Side-chain substitutions in a nanobody directed against a DUF86 domain-containing protein

The surface covered by the nanobody lay in the C-terminal half of the target, a DUF86 domain-containing protein from Actinomycetes. It comprised helical segments and adjoining loops, where aliphatic side chains alternated with charged ones. All structures and outcomes reported here were computed rather than measured, and real binding may differ.

Target sequence: MSISDRDRATLQDILAFGREAEDLVSRGRSTYDSDVMLQRAAQMICLSLGEAAKRLSDEVMQAHPGIRFRMMVALRDKVAHGYQILDTQVIWDTIATAVPADIAKVRNLL

Starting nanobody (VHH) sequence: QVQLVESGGGLVQAGGSLRLSCAASESIFDTHNMGWFRQAPGPEREFVATILLIPGSTYYRNSVKGRFTISRDNAKNTVYLQMNNMKPEDTAVYYCAAYDGLSRRPFGGSAYWGQGTQVTVSS

Predicted structure:
């Protein structure tokens, strides 16, 4: 099954946001903890991943159930609709551990 | 009305093991982080463990790391706390909690709570 041009472009966007997450994480946890701008950037990366995942066809999501695209969408909703202060450690663990695992699978798909 | 039902508490000897269960309604279980807190004699309820709905990560109080494990059973809408190598300081009333957000703990005290189950560790 070929991936449509639209879905391919969306998957490439997801990879780009994954590289942003990787770059942010490479600056280290201590730097992240002391820099509100990096904390905001991490939140924006989560939003961007979810927005991109929302654009994927059901066909692509169903063909690759091992990639947690629906989790990316749900993560975006929690960040966007949070009525409480977001826990910066949870955001860090998300982009440092959970997101990279799925990004690696997306990379292998393309 | 949301109900969280804890079970599995009791008396255990130091070094022993106990497993707590918390059953939740499907609507709460599918939309909330789940966690365990405890209250020994004194005013404060302390964090023990949480499992976030998203991204599925787990967090533990330092004093229980390596001894306690939190897990989810999606088929039974139940969260478990496996407590191994128990110590007298683990004696407390254990409460199950369900809360929303991307947080290791209920921010602002907003959470659904169970009625609690007593755990007593004899020396």
């Amino acid at each position: 099954m070929s991936i449509s041009d639209r879905d391919r472009a969306t998957l490439q966007d997801i990879l780009a946001f994954g590289r942003e997450a990787e770059d942010l994480v490479s600056r280290g946890r201590s730097t992240y903890d002391s820099d509100v701008m990096l904390q905001r950037a991490a939140q924006m990366i989560c939003l961007s991943l979810g927005e991109a995942a929302k654009r994927l066809s059901d066909e692509v999501m169903q063909a690759h159930p091992g990639i947690r695209f629906r989790m990316m969408v749900a993560l975006r909703d929690k960040v966007a609709h949070g009525y409480q202060i977001l826990d910066t450690q949870v955001i860090w663990d998300t982009i440092a551990t959970a997101v990279p695992a799925d990004i690696a699978k997306v990379r292998n798909l393309l | 009305q949301v109900q969280l039902v804890e079970s599995g508490g009791g008396l255990v000897q130091a070094g022993g093991s106990l497993r707590l269960s918390c059953a939740a309604s499907e609507s709460i279980f599918d939309t909330h982080n789940m966690g365990w807190f405890r209250q020994a004699p004194g005013p404060e309820r302390e964090f023990v463990a949480t499992i976030l709905l998203i991204p599925g990560s787990t967090y533990y109080r330092n004093s229980v790391k390596g001894r306690f494990t939190i897990s989810r059973d999606n088929a039974k809408n139940t969260v478990y706390l496996q407590m191994n190598n128990m110590k007298p300081e683990d004696t407390a009333v254990y409460y199950c909690a369900a809360y929303d957000g991307l947080s290791r703990r209920p921010f602002g005290g907003s959470a659904y709570w169970g009625q609690g189950t007593q755990v007593t560790v004899s020396s």

Residues were numbered sequentially along each chain, without an antibody numbering scheme. The starting design met the target through two complementarity-determining loops, CDR2 and CDR3. CDR2 lay against the helices, including target Met71, Ala74, Val90 and Asp93, while CDR3 reached target Lys78 and the loop around Asp87. Each candidate was made from the running best, initially the starting design, and compared with it. All substitutions were in the binder.

(1) Y59N/S103D altered both loops. Binder Tyr59, in CDR2, had rested on target Val90 and Asp93 and hydrogen-bonded to the latter, while Ser103, in CDR3, had only grazed target Asp87 and Val90. The result was a large predicted loss, and the candidate could not be placed reliably on the target. Asparagine lacks the reach and flat surface of tyrosine, and the new aspartate may have been repelled by Asp87, but the two effects could not be separated.

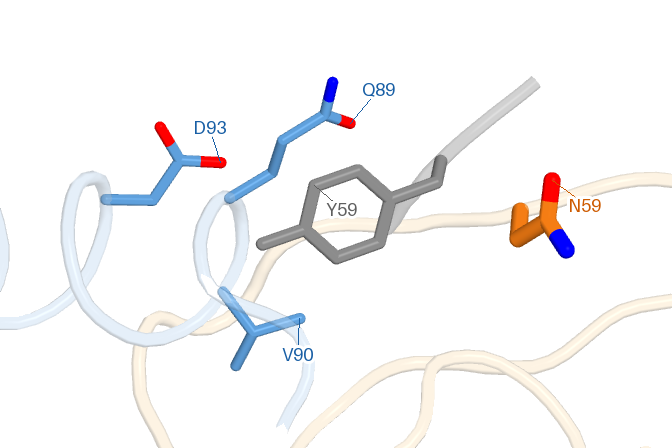
Y59N beside target Gln89, Val90 and Asp93, with the old side chain in gray, the new one in orange and target residues in blue. Only one of the repeated predictions is pictured each time, with dashes for its possible hydrogen bonds; the description keeps to bonds found in a majority of the models.

(2) P55R replaced a CDR2 proline that sat against target Thr94 and Ala98. It was predicted to impair binding severely, and no dependable binding mode emerged. Proline both restrains the backbone and offers a compact nonpolar surface, and a long, charged arginine probably served neither purpose.

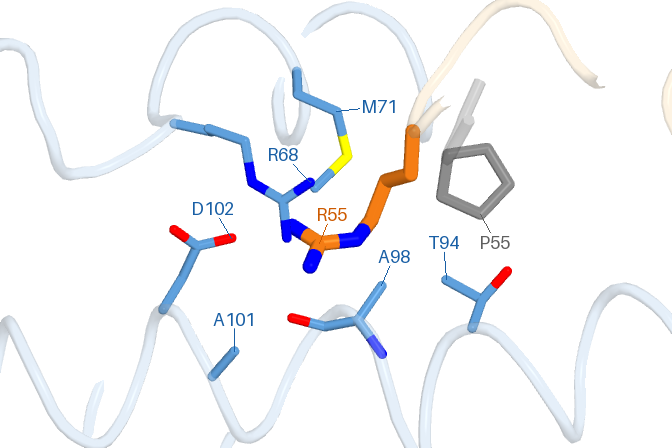
P55R laid onto the earlier design's pose, with target Arg68, Met71, Thr94 and Ala98.

(3) S103K lengthened the CDR3 serine that skimmed target Asp87 and Val90. Predicted binding was essentially unchanged, and the starting design remained the running best. The lysine made the same marginal contacts and formed no salt bridge with Asp87, so an opposite charge nearby was apparently not enough to create a useful pair.

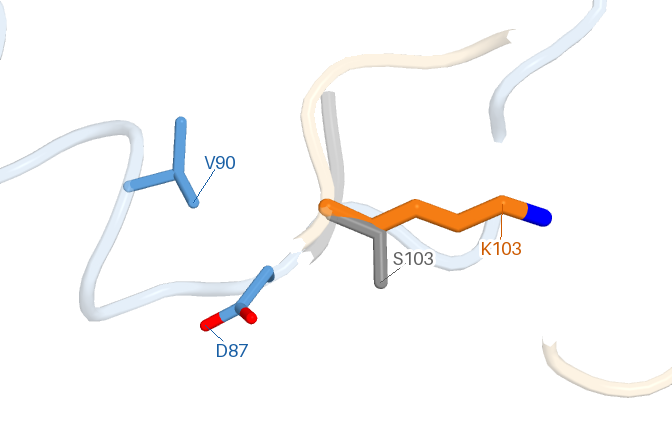
S103K with target Asp87 and Val90.

(4) S57L changed a CDR2 serine that had no consistent contact with the target. The candidate outperformed the starting design in silico and became the running best. Leu57 lay against target Asp93, and the backbone of binder Pro55 gained a hydrogen bond to target Arg68. The larger side chain probably covered unused helix surface and helped seat the loop, since even an acidic residue presents carbon atoms to pack against.

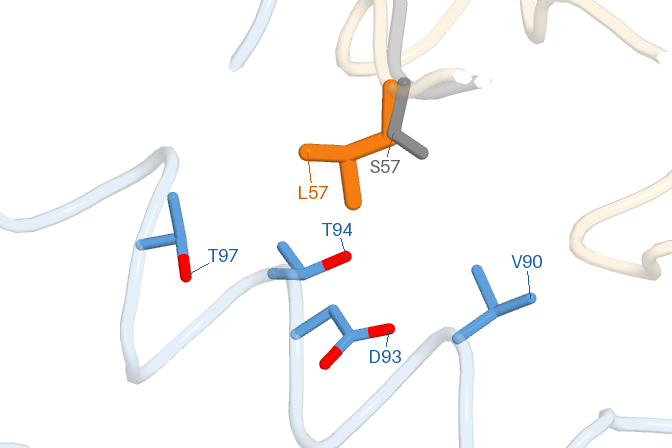
S57L with target Val90, Asp93, Thr94 and Thr97.

(5) I54M/Y59F made two conservative changes in CDR2. Binder Ile54 had occupied the nonpolar patch of target Met71, Ala74 and Leu75, and Tyr59 had contacted target Val90 and hydrogen-bonded to Asp93. The pair was expected to reduce affinity sharply, and its position on the target was uncertain. Phenylalanine lacks the hydroxyl suited to bonding with Asp93, while methionine is more flexible than the branched isoleucine. Either difference could have been responsible.

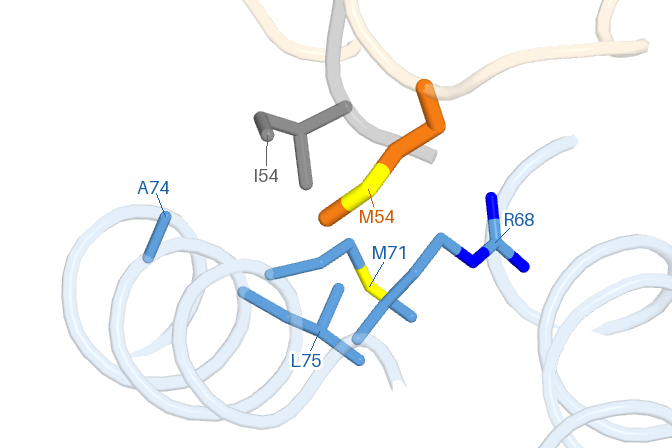
I54M laid onto the earlier design's pose, with target Arg68, Met71, Ala74 and Leu75.

(6) L57F/D100S enlarged the leucine resting on target Asp93 and removed the CDR3 aspartate that formed a salt bridge with target Lys78. This candidate underperformed in silico. Phe57 spread over target Asp93, Thr94 and Ala98, but binder Ile54 lost target Met71, and Pro55 lost both Thr94 and its hydrogen bond to Arg68. Ser100 merely brushed target Gln84. The ring may have crowded its CDR2 neighbours, although the missing salt bridge was an equally plausible cause.

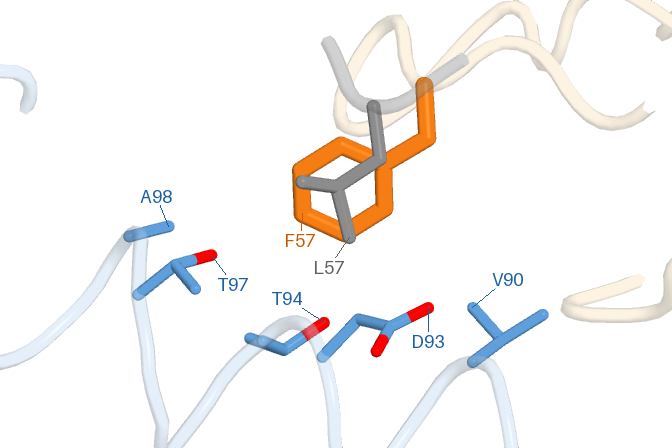
L57F with target Asp93, Thr94, Thr97 and Ala98.

(7) D100S/G108D removed the aspartate paired with target Lys78 and introduced another at CDR3 Gly108, which had made no lasting target contact. A predicted loss followed. Ser100 again only grazed target Gln84, Asp108 found no partner on the target, and the bond from binder Pro55 to target Arg68 disappeared. Net charge was conserved, which suggested that the placement of the carboxylate mattered, though replacing a flexible glycine may have carried its own cost.

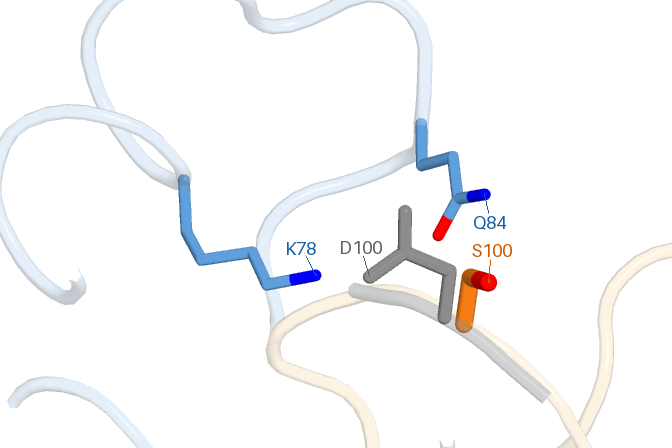
D100S with target Lys78 and Gln84.

(8) Y59K/D100S exchanged the tyrosine on target Val90 and Asp93 together with the aspartate bridging to target Lys78. Binding was predicted to be greatly impaired, and the model settled on no clear arrangement of the complex. Lysine could in principle pair with Asp93, but it lacks an aromatic face for Val90. The loss exceeded those of the other D100S candidates, which implicated position 59 without isolating it.

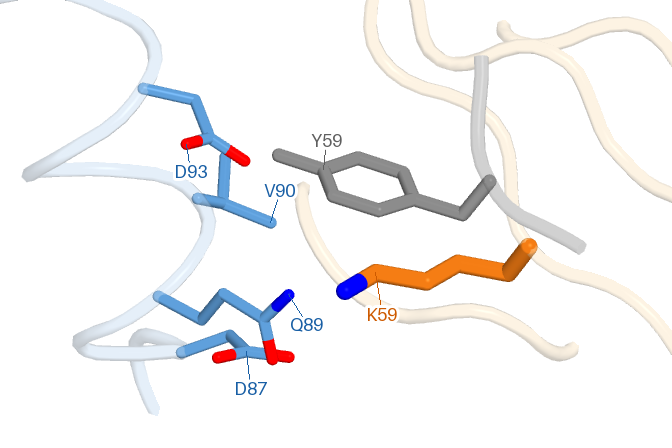
Y59K with target Asp87, Gln89, Val90 and Asp93.

(9) L102H/F107K replaced two hydrophobic CDR3 residues. Binder Leu102 had nestled among target Leu75, Lys78, Leu86 and Val90, with a backbone-to-backbone hydrogen bond to Asp87, and Phe107 had leaned on target Ile85. The candidate underperformed by a wide margin in silico. His102 kept the backbone bond, Leu75 and Val90, and reached target Ile91, but lost Lys78 and Leu86. Lys107 still touched Ile85, and binder Ile54 gained contact with target Lys78. A polar imidazole was probably ill suited to this largely aliphatic pocket, although the lysine may also have contributed.

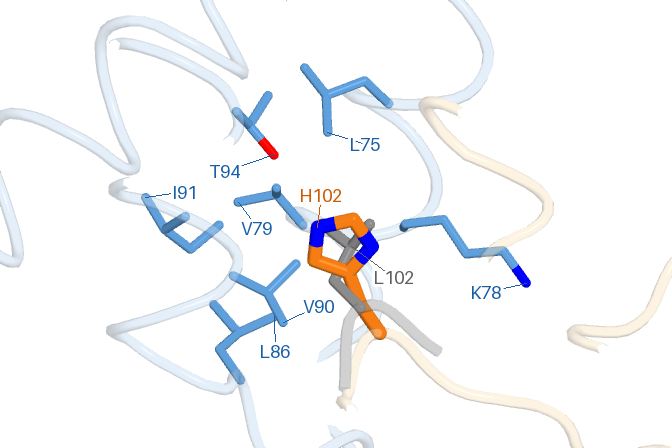
L102H with target Leu75, Lys78, Leu86, Val90 and Ile91.

(10) Y59R/S103T changed the tyrosine that covered target Val90 and bonded to Asp93, along with the serine at the fringe of target Asp87 and Val90. A steep reduction in affinity was expected, and no trustworthy pose was obtained. Since position 103 had accepted lysine, the arginine was the likelier cause, though a branched threonine might also have strained CDR3. Every candidate lacking Tyr59 had fared very poorly in the predictions, but each carried a second substitution.

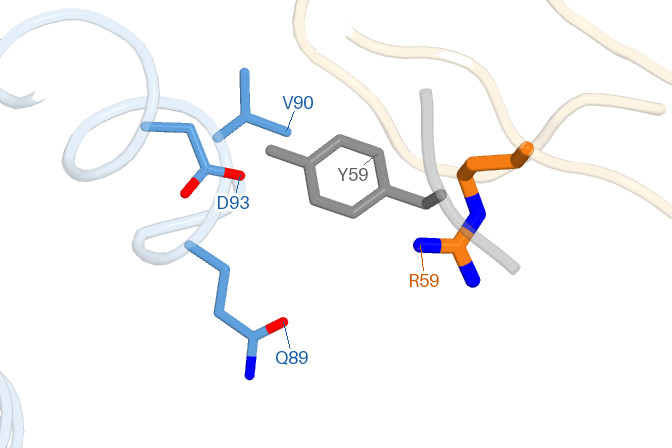
Y59R with target Gln89, Val90 and Asp93.

(11) L52S shortened a CDR2 leucine that lay against target Val90. On its own it produced a large predicted loss, leaving the binder without a well-defined placement. A small polar side chain presumably withdrew nonpolar cover from Val90 and may have left the neighbouring loop residues less well supported.

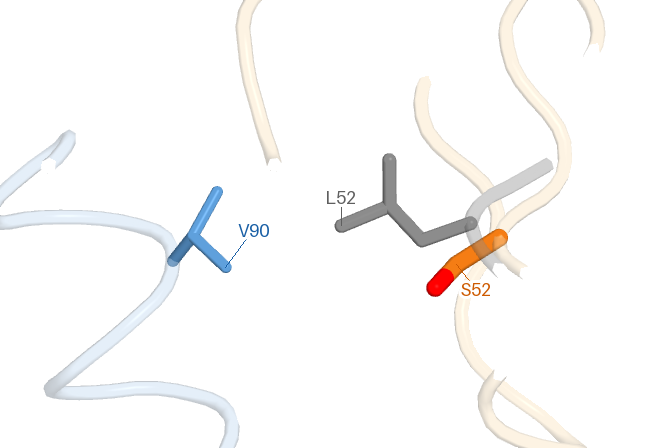
L52S laid onto the earlier design's pose, with target Val90.

(12) G101L added a side chain between binder Asp100 and Leu102, where the glycine had no persistent target contact. It was predicted to impair binding heavily, and the complex could not be modelled with confidence. Lost contacts could not explain this result. The glycine may have permitted a backbone conformation that its neighbours required, or there may have been no room for leucine.

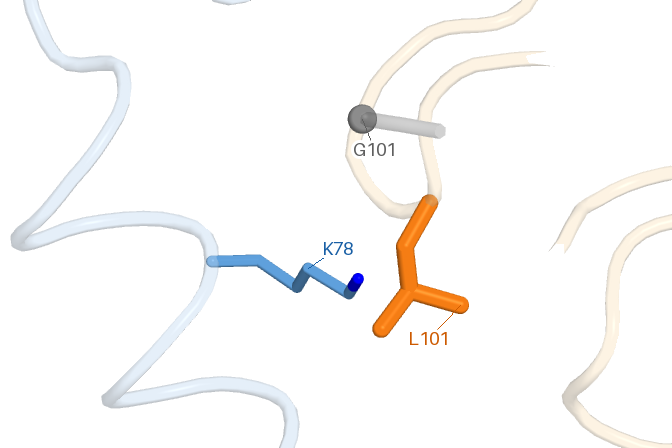
G101L laid onto the earlier design's pose, with target Lys78.

(13) L52W put a bulky aromatic residue in place of the leucine on target Val90. This candidate fell far below the running best in silico and had no reliable docked position. Taken with L52S, the result suggested a site restricted in size, where hydrophobicity alone did not suffice and an indole was probably too large.

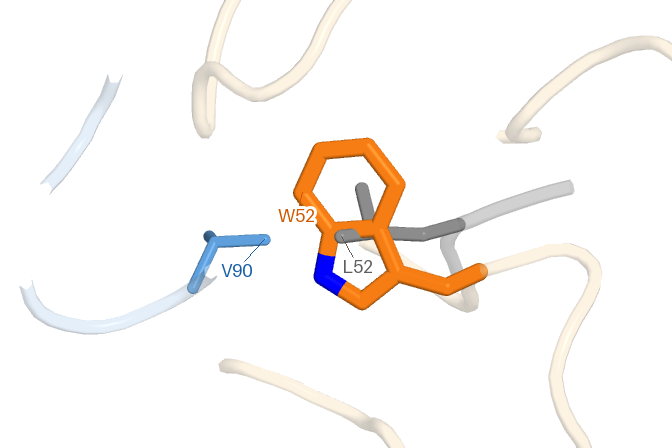
L52W with target Val90.

(14) L102I/S103Y altered adjacent CDR3 residues: the leucine held by target Leu75, Lys78, Leu86 and Val90 and backbone-bonded to Asp87, and the serine that lightly touched Asp87 and Val90. The predicted loss was large. Ile102 retained only Lys78 and Leu86 and lost the backbone bond, Tyr103 lay on target Ile85, and binder Pro55 no longer bonded to target Arg68. Branching next to the backbone, the bulk of the tyrosine, or both may have pulled the loop out of its pocket.

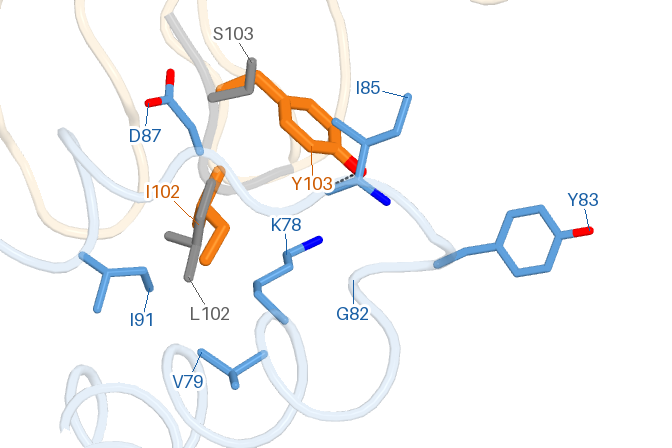
L102I/S103Y with target Lys78, Val79, Ile85, Asp87 and Ile91.

(15) L52I/F107P changed the CDR2 leucine on target Val90 and the CDR3 phenylalanine on target Ile85. The pair was expected to enhance affinity, and this candidate became the running best. Ile52 made only glancing contact with Val90, and Pro107 had no steady partner on the target, so direct contacts did not account for the gain. Isoleucine preserved the size and nonpolar character of leucine, and proline may have stiffened CDR3 in a favourable shape, but neither was tested alone.

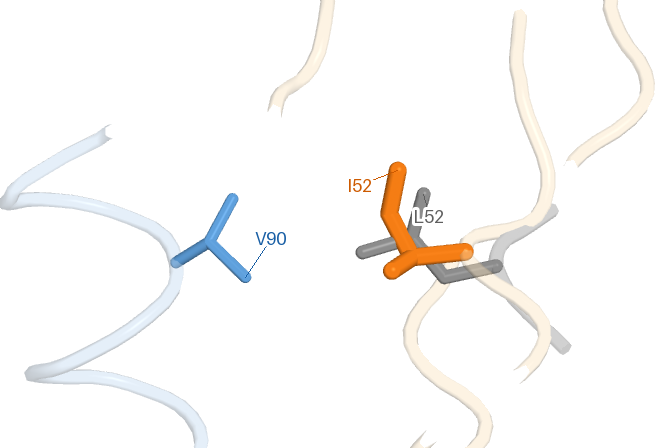
L52I with target Val90.

(16) L102F enlarged the leucine that by then contacted target Leu75, Lys78, Val79, Leu86 and Val90, with its backbone bonded to Asp87. It was predicted to impair binding and was not retained. Phe102 preserved all of these interactions and added target Ile91, so the contacts alone did not explain the loss. The rigid ring may have fitted less comfortably in a pocket that leucine already filled.

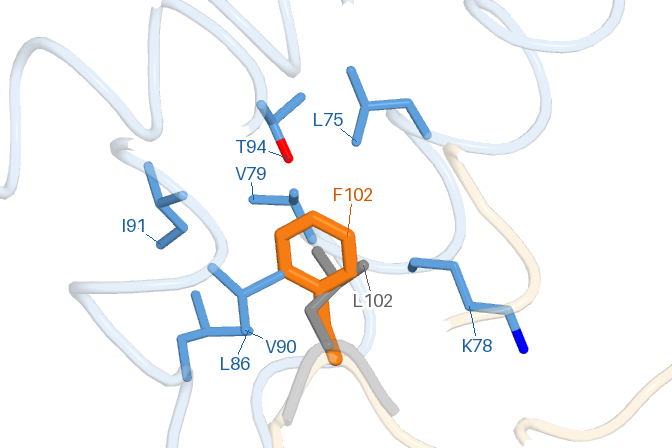
L102F with target Leu75, Lys78, Val79, Leu86, Val90 and Ile91.

The best design overall was candidate 15, which carried L52I/S57L/F107P. It far outperformed the starting design in silico, and its interface was predicted with confidence.

Final nanobody sequence: QVQLVESGGGLVQAGGSLRLSCAASESIFDTHNMGWFRQAPGPEREFVATIILIPGLTYYRNSVKGRFTISRDNAKNTVYLQMNNMKPEDTAVYYCAAYDGLSRRPPGGSAYWGQGTQVTVSS

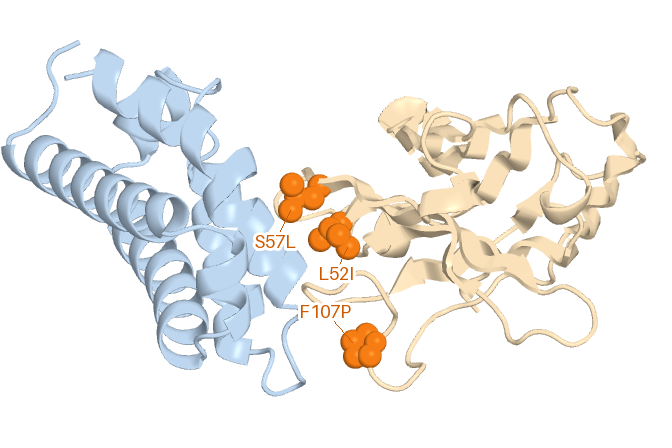
The whole final complex, with the target in pale blue, the binder in pale orange and the side chains that differ from the start as orange spheres.

For this target, the predictions favoured closely fitting nonpolar side chains accompanied by well-placed polar pairs. In CDR2, Ile54 covered target Met71, Ala74 and Leu75, while Pro55 lay on target Met71, Thr94 and Ala98 and bonded through its backbone to Arg68. Leucine was preferred to serine at position 57, against target Asp93, and Tyr59 supplied both a ring over Gln89 and Val90 and a hydrogen bond to Asp93. Position 52 suited a medium-sized aliphatic residue.

In CDR3, the predictions favoured leucine at position 102, filling the pocket of target Leu75, Lys78, Val79, Leu86 and Val90 and making a backbone bond to Asp87. It was flanked by salt bridges from Asp100 to target Lys78 and from Arg104, which was never varied, to target Asp87. Glycine was preferred at position 101, whereas position 103 tolerated lysine and the contact between position 107 and target Ile85 appeared dispensable.

The clearest changes to avoid, each a predicted loss on its own, were serine or tryptophan at 52, arginine at 55, leucine at 101 and phenylalanine at 102. Replacing Ile54, Tyr59 or Asp100 was also disfavoured, although that evidence came only from paired substitutions.